Engineer: The target is cytochrome c from Pseudomonadota: MRLKTHFCTTALIALSASLLACQEPAEPEAPVPGRWYTATQASSGEGLFQAHCASCHGDRAQGLAEDWRKTDADGNYPPPPLNGSAHAWHHPMAVLQRTIVNGGAPVSGVMPGFGETLSEAEVRAVIAYFQSLWADETYARWQEINAR

The starting binder is: GEDNYEEAMKEFLKKVQKELDENLPELSKEEKENILKAAKKRAKKQGLKTKEELDKYFDEYKDMIIFPPF

The two are predicted to dock like this:
Amino acid sequence: MRLKTHFCTTALIALSASLLACQEPAEPEAPVPGRWYTATQASSGEGLFQAHCASCHGDRAQGLAEDWRKTDADGNYPPPPLNGSAHAWHHPMAVLQRTIVNGGAPVSGVMPGFGETLSEAEVRAVIAYFQSLWADETYARWQEINAR
Amino acid sequence: GEDNYEEAMKEFLKKVQKELDENLPELSKEEKENILKAAKKRAKKQGLKTKEELDKYFDEYKDMIIFPPF
């Protein structure tokens, strides 16, 4: 005679388990069709590009100089377009990444390096953003270069 | 010496010229000359003094020399 005192205890354990069990891992986002990057990578890369790159390259990576092919008296190029209209598409991913990480220093260019500022994932996101501005034909030519 | 440096630089620029002609044939003579002038100035800024240094620089960076990426 006497009720068992376990009625509230069972309810508390069940409540705790339900809070943890409601978390399912998100499905990985698929890449943009025909591209290596996801829409999220390109979108986050836009923010990073605006913060770190746009003041020199333009907010749509269009370049800011009248003629990006013309060097100054010291032999320095202005920051070029990265929107596919200049040379960025000639370079495989590894070269694009190293150029952002190291800047222009290895070839006496004036672009700062971003390896102390941007993580590897953030560098890839910046590249995703400016590649998202490339016409499909330009991206396909780059993809062939990148596969070699 | 100095003659050896000038000979090494001449050979370096000849290799850059060859890469421009093979990869960017559509560029005008003037545009290729501007790239060569920039390549020479940039190699000097790197402090490259010998044929061995110029050859290693070319072999490692030729794509960035003819296609300045940034």

Analyst: Every structure and change in binding here is predicted, not measured.

Engineer: The first candidate is Y57W+D63Q+M64E+P68Q. Binder Y57 and M64 touch target V107, D63 grazes target H91, and P68 meets target Y77. Does association become less stable?

Analyst: No, it is predicted to become more stable, and these substitutions carry forward. Binder W57 hydrogen-bonds to the target's P106 backbone, Q63 to its H90 backbone and H91. E64 forms a salt bridge with target R98, and Q68 adds target H87. The polar pairings probably help, though none is isolated.

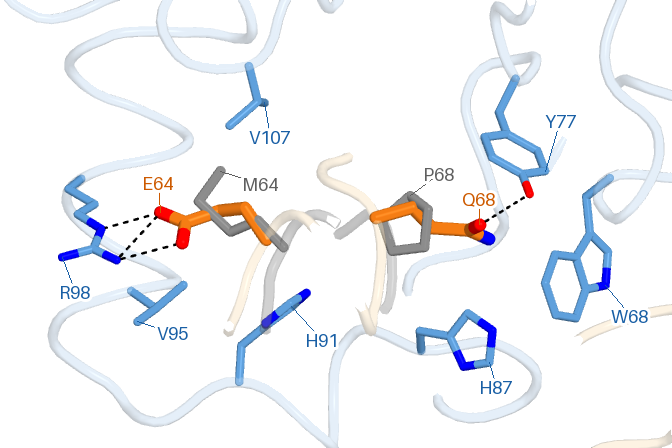
M64E+P68Q near target Y77, H87 and R98, with old side chains gray, new ones orange and target residues blue. These views use one predicted model apiece and draw its polar contacts as dashes; some don't hold up in repeat predictions, and the text doesn't count them.

Engineer: Binder Q46 hydrogen-bonds to target A105, P106 and S108, Q63 and E64 make those new pairings, and F70 fills a hydrophobic pocket. Does Q46L+Q63D+E64P+F70I favour or disfavour binding?

Analyst: It strongly disfavours predicted binding. Those polar links disappear, I70 misses target M111 and F130, and proline may strain the binder's third helix.

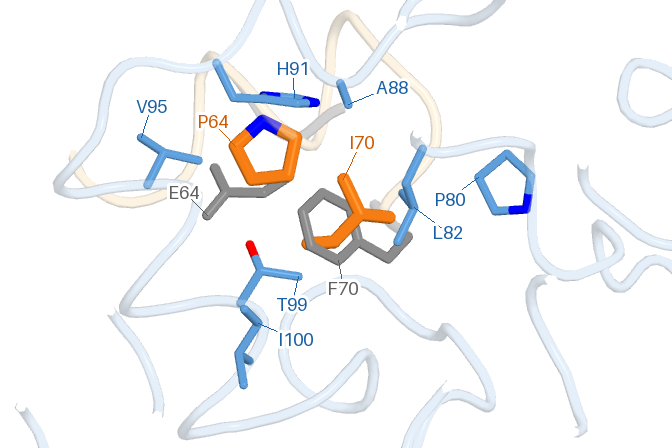
F70I+E64P near target L82, V95 and I100.

Engineer: Binder R42 lies against target V107 and S108, and Q63 bonds to target H90 and H91. Does R42Y+Q63R hold on as well?

Analyst: No, it is predicted to hold less well. Y42 loses target V107 and R63 loses the bond to target H91; either could matter.

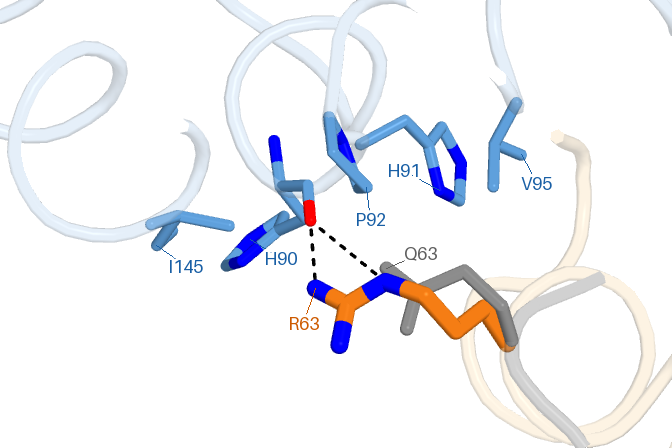
Q63R near target H90, H91 and P92.

Engineer: Binder A38 touches target Y77, Y61 and P69 touch target V107, and F67 meets target H87, H90 and H91. Does A38Y+Y61W+F67L+P69I destabilise association?

Analyst: Yes, modelled stability falls. Y38 and W61 keep their partners and I69 moves to target T99, but L67 misses target H87, perhaps for lack of a broad ring.

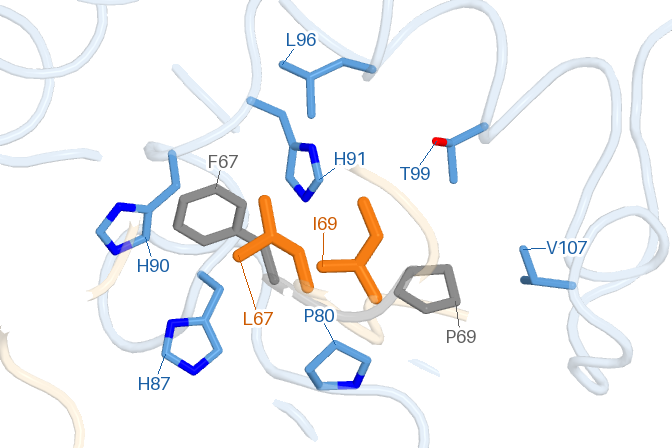
P69I+F67L near target H87, H90, H91 and T99.

Engineer: Binder Y61 covers target P106 and V107, while F70 sits among target L82, L96, I100 and F130. How does Y61L+F70L affect binding?

Analyst: It is predicted to disfavour binding heavily. No reliable placement emerges, so contacts cannot explain why.

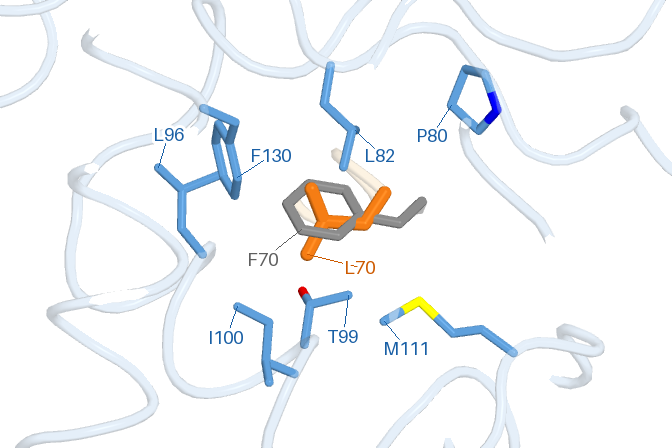
F70L near target L82, L96 and F130.

Engineer: Binder E64 pairs with target R98, and F70 occupies that pocket. Does E64I+F70V hold on as well?

Analyst: No, its computed hold is weaker. I64 retains nonpolar contacts without the salt bridge, and V70 finds no steady partner. Both losses may contribute.

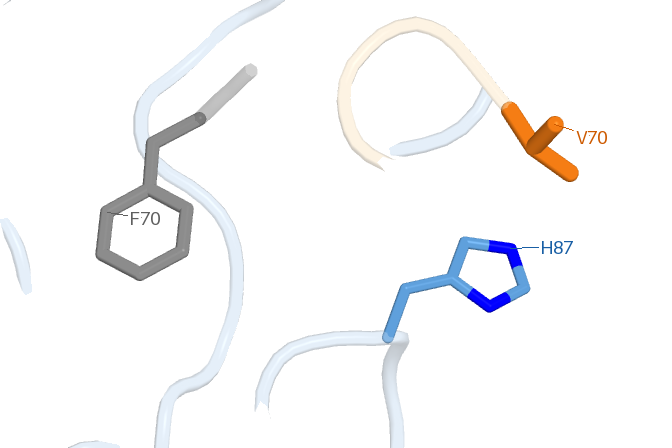
F70V near target H87, with the old binder laid onto the new pose.

Engineer: Binder A38 touches target Y77, and F70 is still in the pocket. Does A38L+F70R make association less stable?

Analyst: No, predicted stability rises, making this the best design so far. Binder L38 and I35 both rest on target Y77, while R70 lies along target P78, P79, V110 and M111. Fuller cover of the tyrosine ring or arginine's long reach could be responsible.

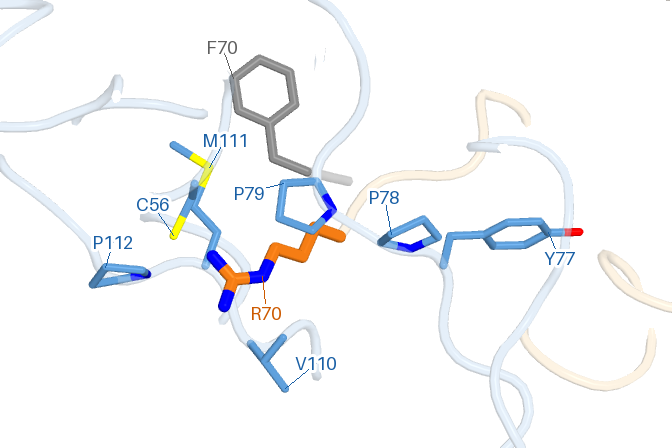
F70R near target P78, P79, V110 and M111, with the old binder laid onto the new pose.

Engineer: Binder I35 and R70 make those contacts, E64 pairs with target R98, and F67 covers the target histidines. Does I35P+E64L+F67W+R70E favour binding?

Analyst: It sharply disfavours predicted binding, with no trustworthy pose. Proline within a helix and the altered charges are possible causes.

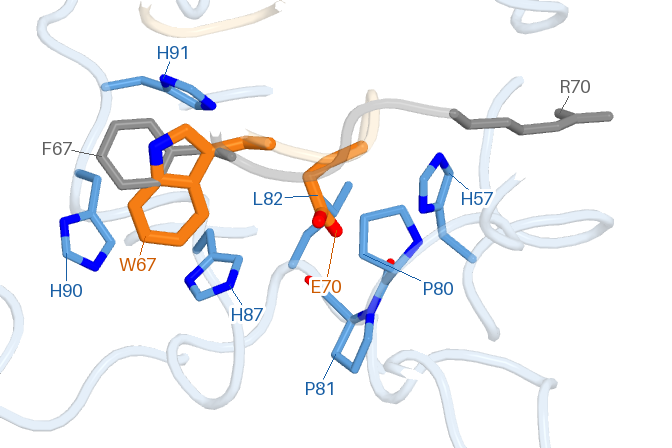
R70E+F67W near target L82, H87 and H90, laid onto the earlier design's pose.

Engineer: Binder E60's backbone and E64's side chain both engage target R98. Does E60D+E64Y hold on as well?

Analyst: No, far less well in the prediction. D60 keeps the backbone bond, while Y64 touches target T99 and V107. The missing salt bridge is the likelier cause.

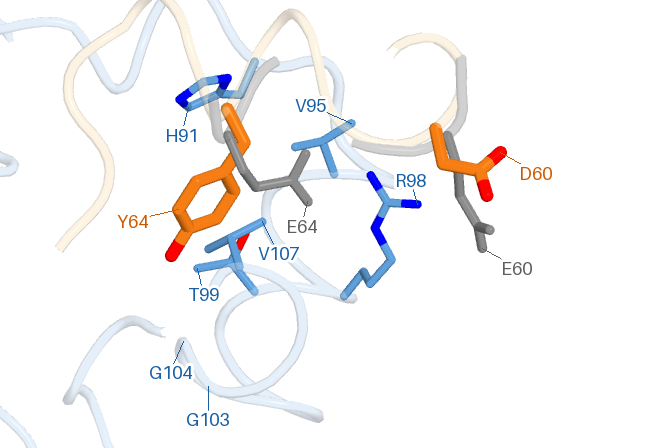
E64Y+E60D near target R98, T99 and V107.

Engineer: Binder G1 has no steady contact, and P69 brushes target Y77. Does G1S+P69I destabilise association?

Analyst: No, computed stability is about the same, so neither is kept. S1 stays free and I69 reaches target H91 and T99, but binder Q68 loses target H87, possibly offsetting that.

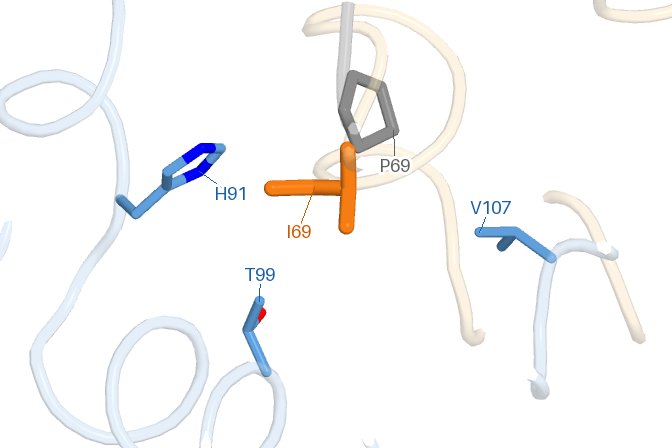
P69I near target H91, T99 and V107.

Engineer: Binder K41 hydrogen-bonds to the target's D74 backbone, and E60's backbone to target R98. Does K41E+E60Y favour or disfavour binding?

Analyst: It greatly disfavours modelled binding, and the placement is uncertain. Glutamate near target D74 might be repelled, but that is conjecture.

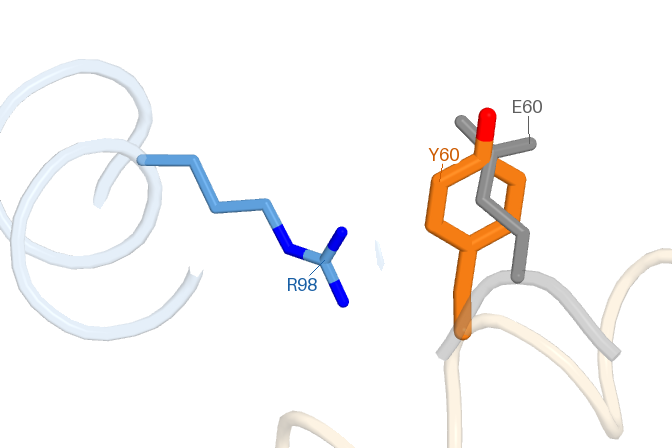
E60Y near target R98, laid onto the earlier design's pose.

Engineer: Binder L24 and N34 skim the target, Q46 bonds to its A105–S108 loop, and E60 to its R98. Does L24Q+N34M+Q46I+E60Q keep its hold?

Analyst: No, the predicted hold is much weaker. Q24 gains a bond to the target's H90 backbone and M34 stays marginal, but Q60 loses contact. I46 cannot reproduce glutamine's hydrogen bonds, a plausible cost shared with the earlier leucine.

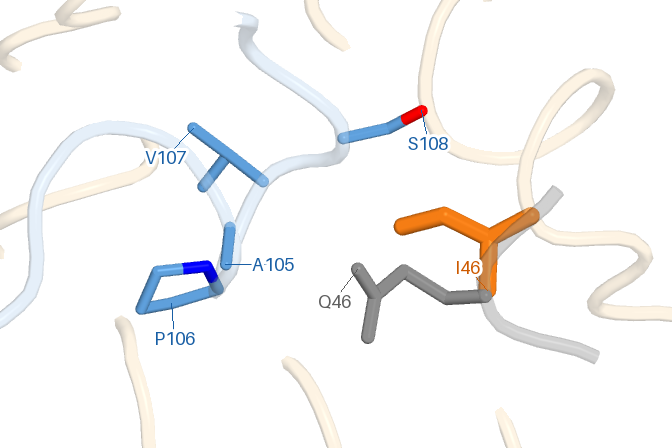
Q46I near target A105, P106, V107 and S108.

Engineer: Binder E31 grazes target R69 and Y77, and I35 rests on that tyrosine. Does E31L+I35G make association less stable?

Analyst: Yes, much less stable by prediction. L31 meets target R69, but G35 has no lasting contact. Glycine probably uncovers the ring and loosens the binder's second helix.

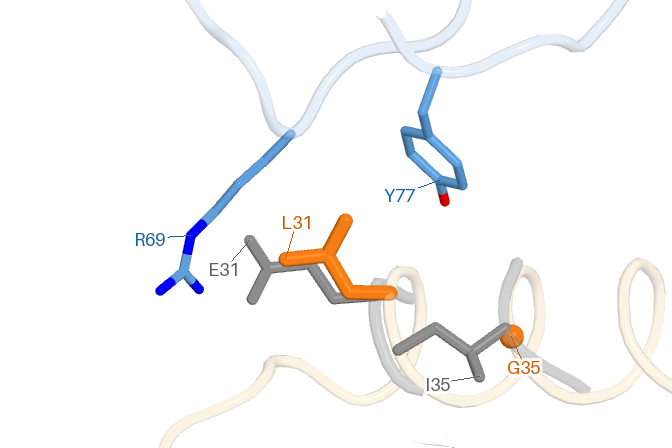
E31L+I35G near target R69 and Y77.

Engineer: Binder K45 leans on target S108, and E60's backbone bonds to target R98. What does K45Q+E60W do to binding?

Analyst: It strongly disfavours computed binding. Without a dependable pose, the cause stays unresolved.

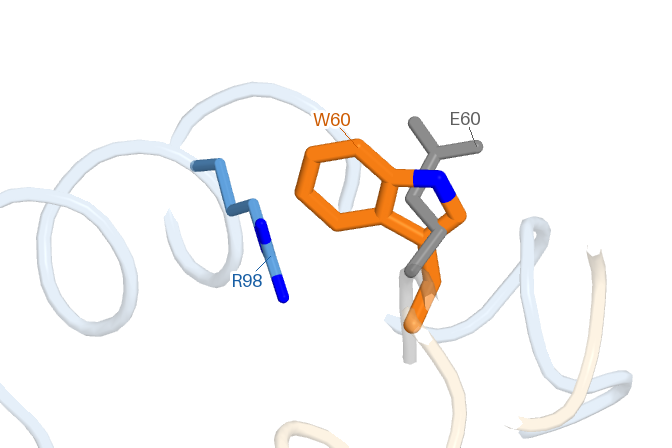
E60W near target R98, laid onto the earlier design's pose.

Engineer: Binder N23 brushes target H90, K41 and R42 bond to target D74 and S108 respectively, and F67 covers the histidines. Does N23Y+K41N+R42Y+F67Y hold on as well?

Analyst: No, it is expected to hold far less well. Y67 adds a hydrogen bond to target H90, but the binder shifts, losing both earlier bonds and I35's contact with target Y77. Those losses probably outweigh the gain.

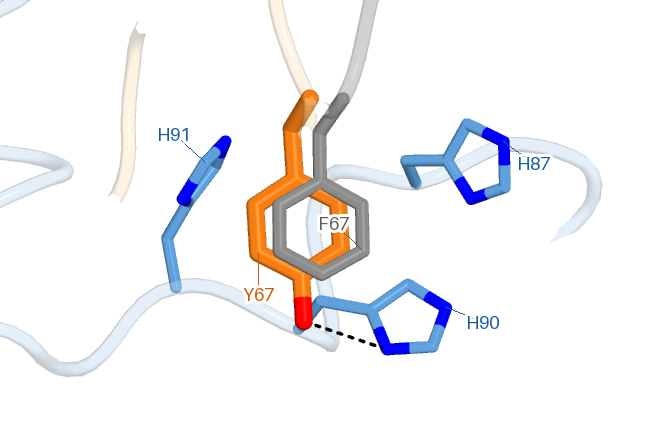
F67Y near target H87, H90 and H91.

Engineer: Binder I35 and L38 both press against target Y77. Does I35F+L38M destabilise association?

Analyst: Yes, predicted stability drops steeply. Both replacements only graze the target, and binder Q68 loses target Y77 and H87. Shape seems to matter here beyond hydrophobicity.

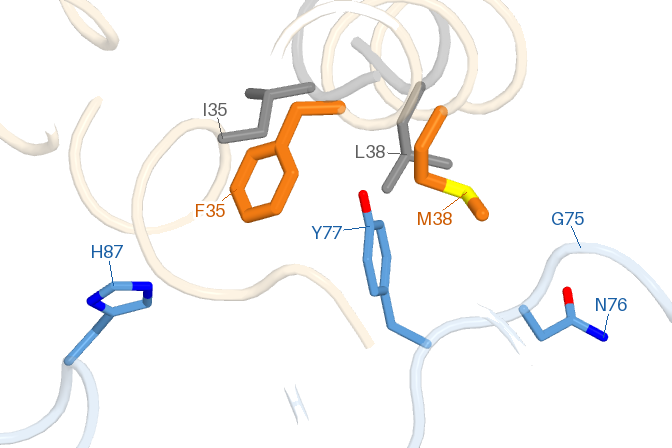
L38M+I35F near target G75, N76, Y77 and H87.

Engineer: Binder R42 contacts target V107 and S108, and F67 spans the three target histidines. Does R42M+F67M favour or disfavour binding?

Analyst: It heavily disfavours predicted binding. M42 preserves its contacts, but M67 misses target H87, and binder Q63 and Q68 lose interactions too. That suggests the ring supports its neighbours, though arginine's charge may also count.

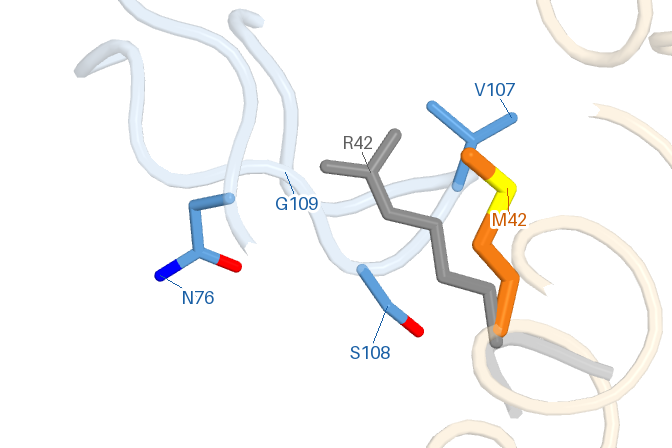
R42M near target V107 and S108.

Engineer: Which design is best overall?

Analyst: The one carrying A38L+Y57W+D63Q+M64E+P68Q+F70R, with a confidently modelled interface and far better predicted binding than the start: GEDNYEEAMKEFLKKVQKELDENLPELSKEEKENILKLAKKRAKKQGLKTKEELDKWFDEYKQEIIFQPR

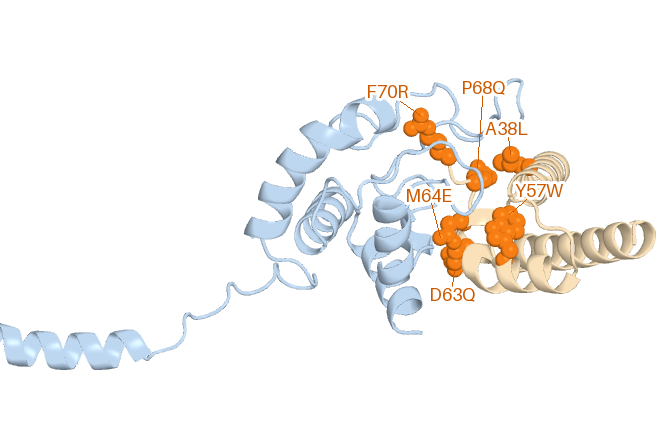
The final complex, with target pale blue, binder pale orange and side chains changed from the start as orange spheres.

Engineer: What does this target want from a binder?

Analyst: The predictions favour branched aliphatic side chains at binder 35 and 38 against target Y77. The target's A105–S108 loop suits hydrogen bonds from binder Q46, aromatic cover from W57 and Y61, and the long chains of R42 and K45. Target R98 suits glutamate at binder 64, with E60 nearby, and target D74 suits binder K41. The target histidines pair well with binder F67 and glutamines at 63 and 68, while binder R70 can lie along target P78, P79 and M111 without filling the hydrophobic pocket.

They disfavour proline or glycine in the contacting helices, hydrophobic replacements at binder 46 or 64, and losing the ring at 67. Because the substitutions come in groups, each single-position preference remains an inference.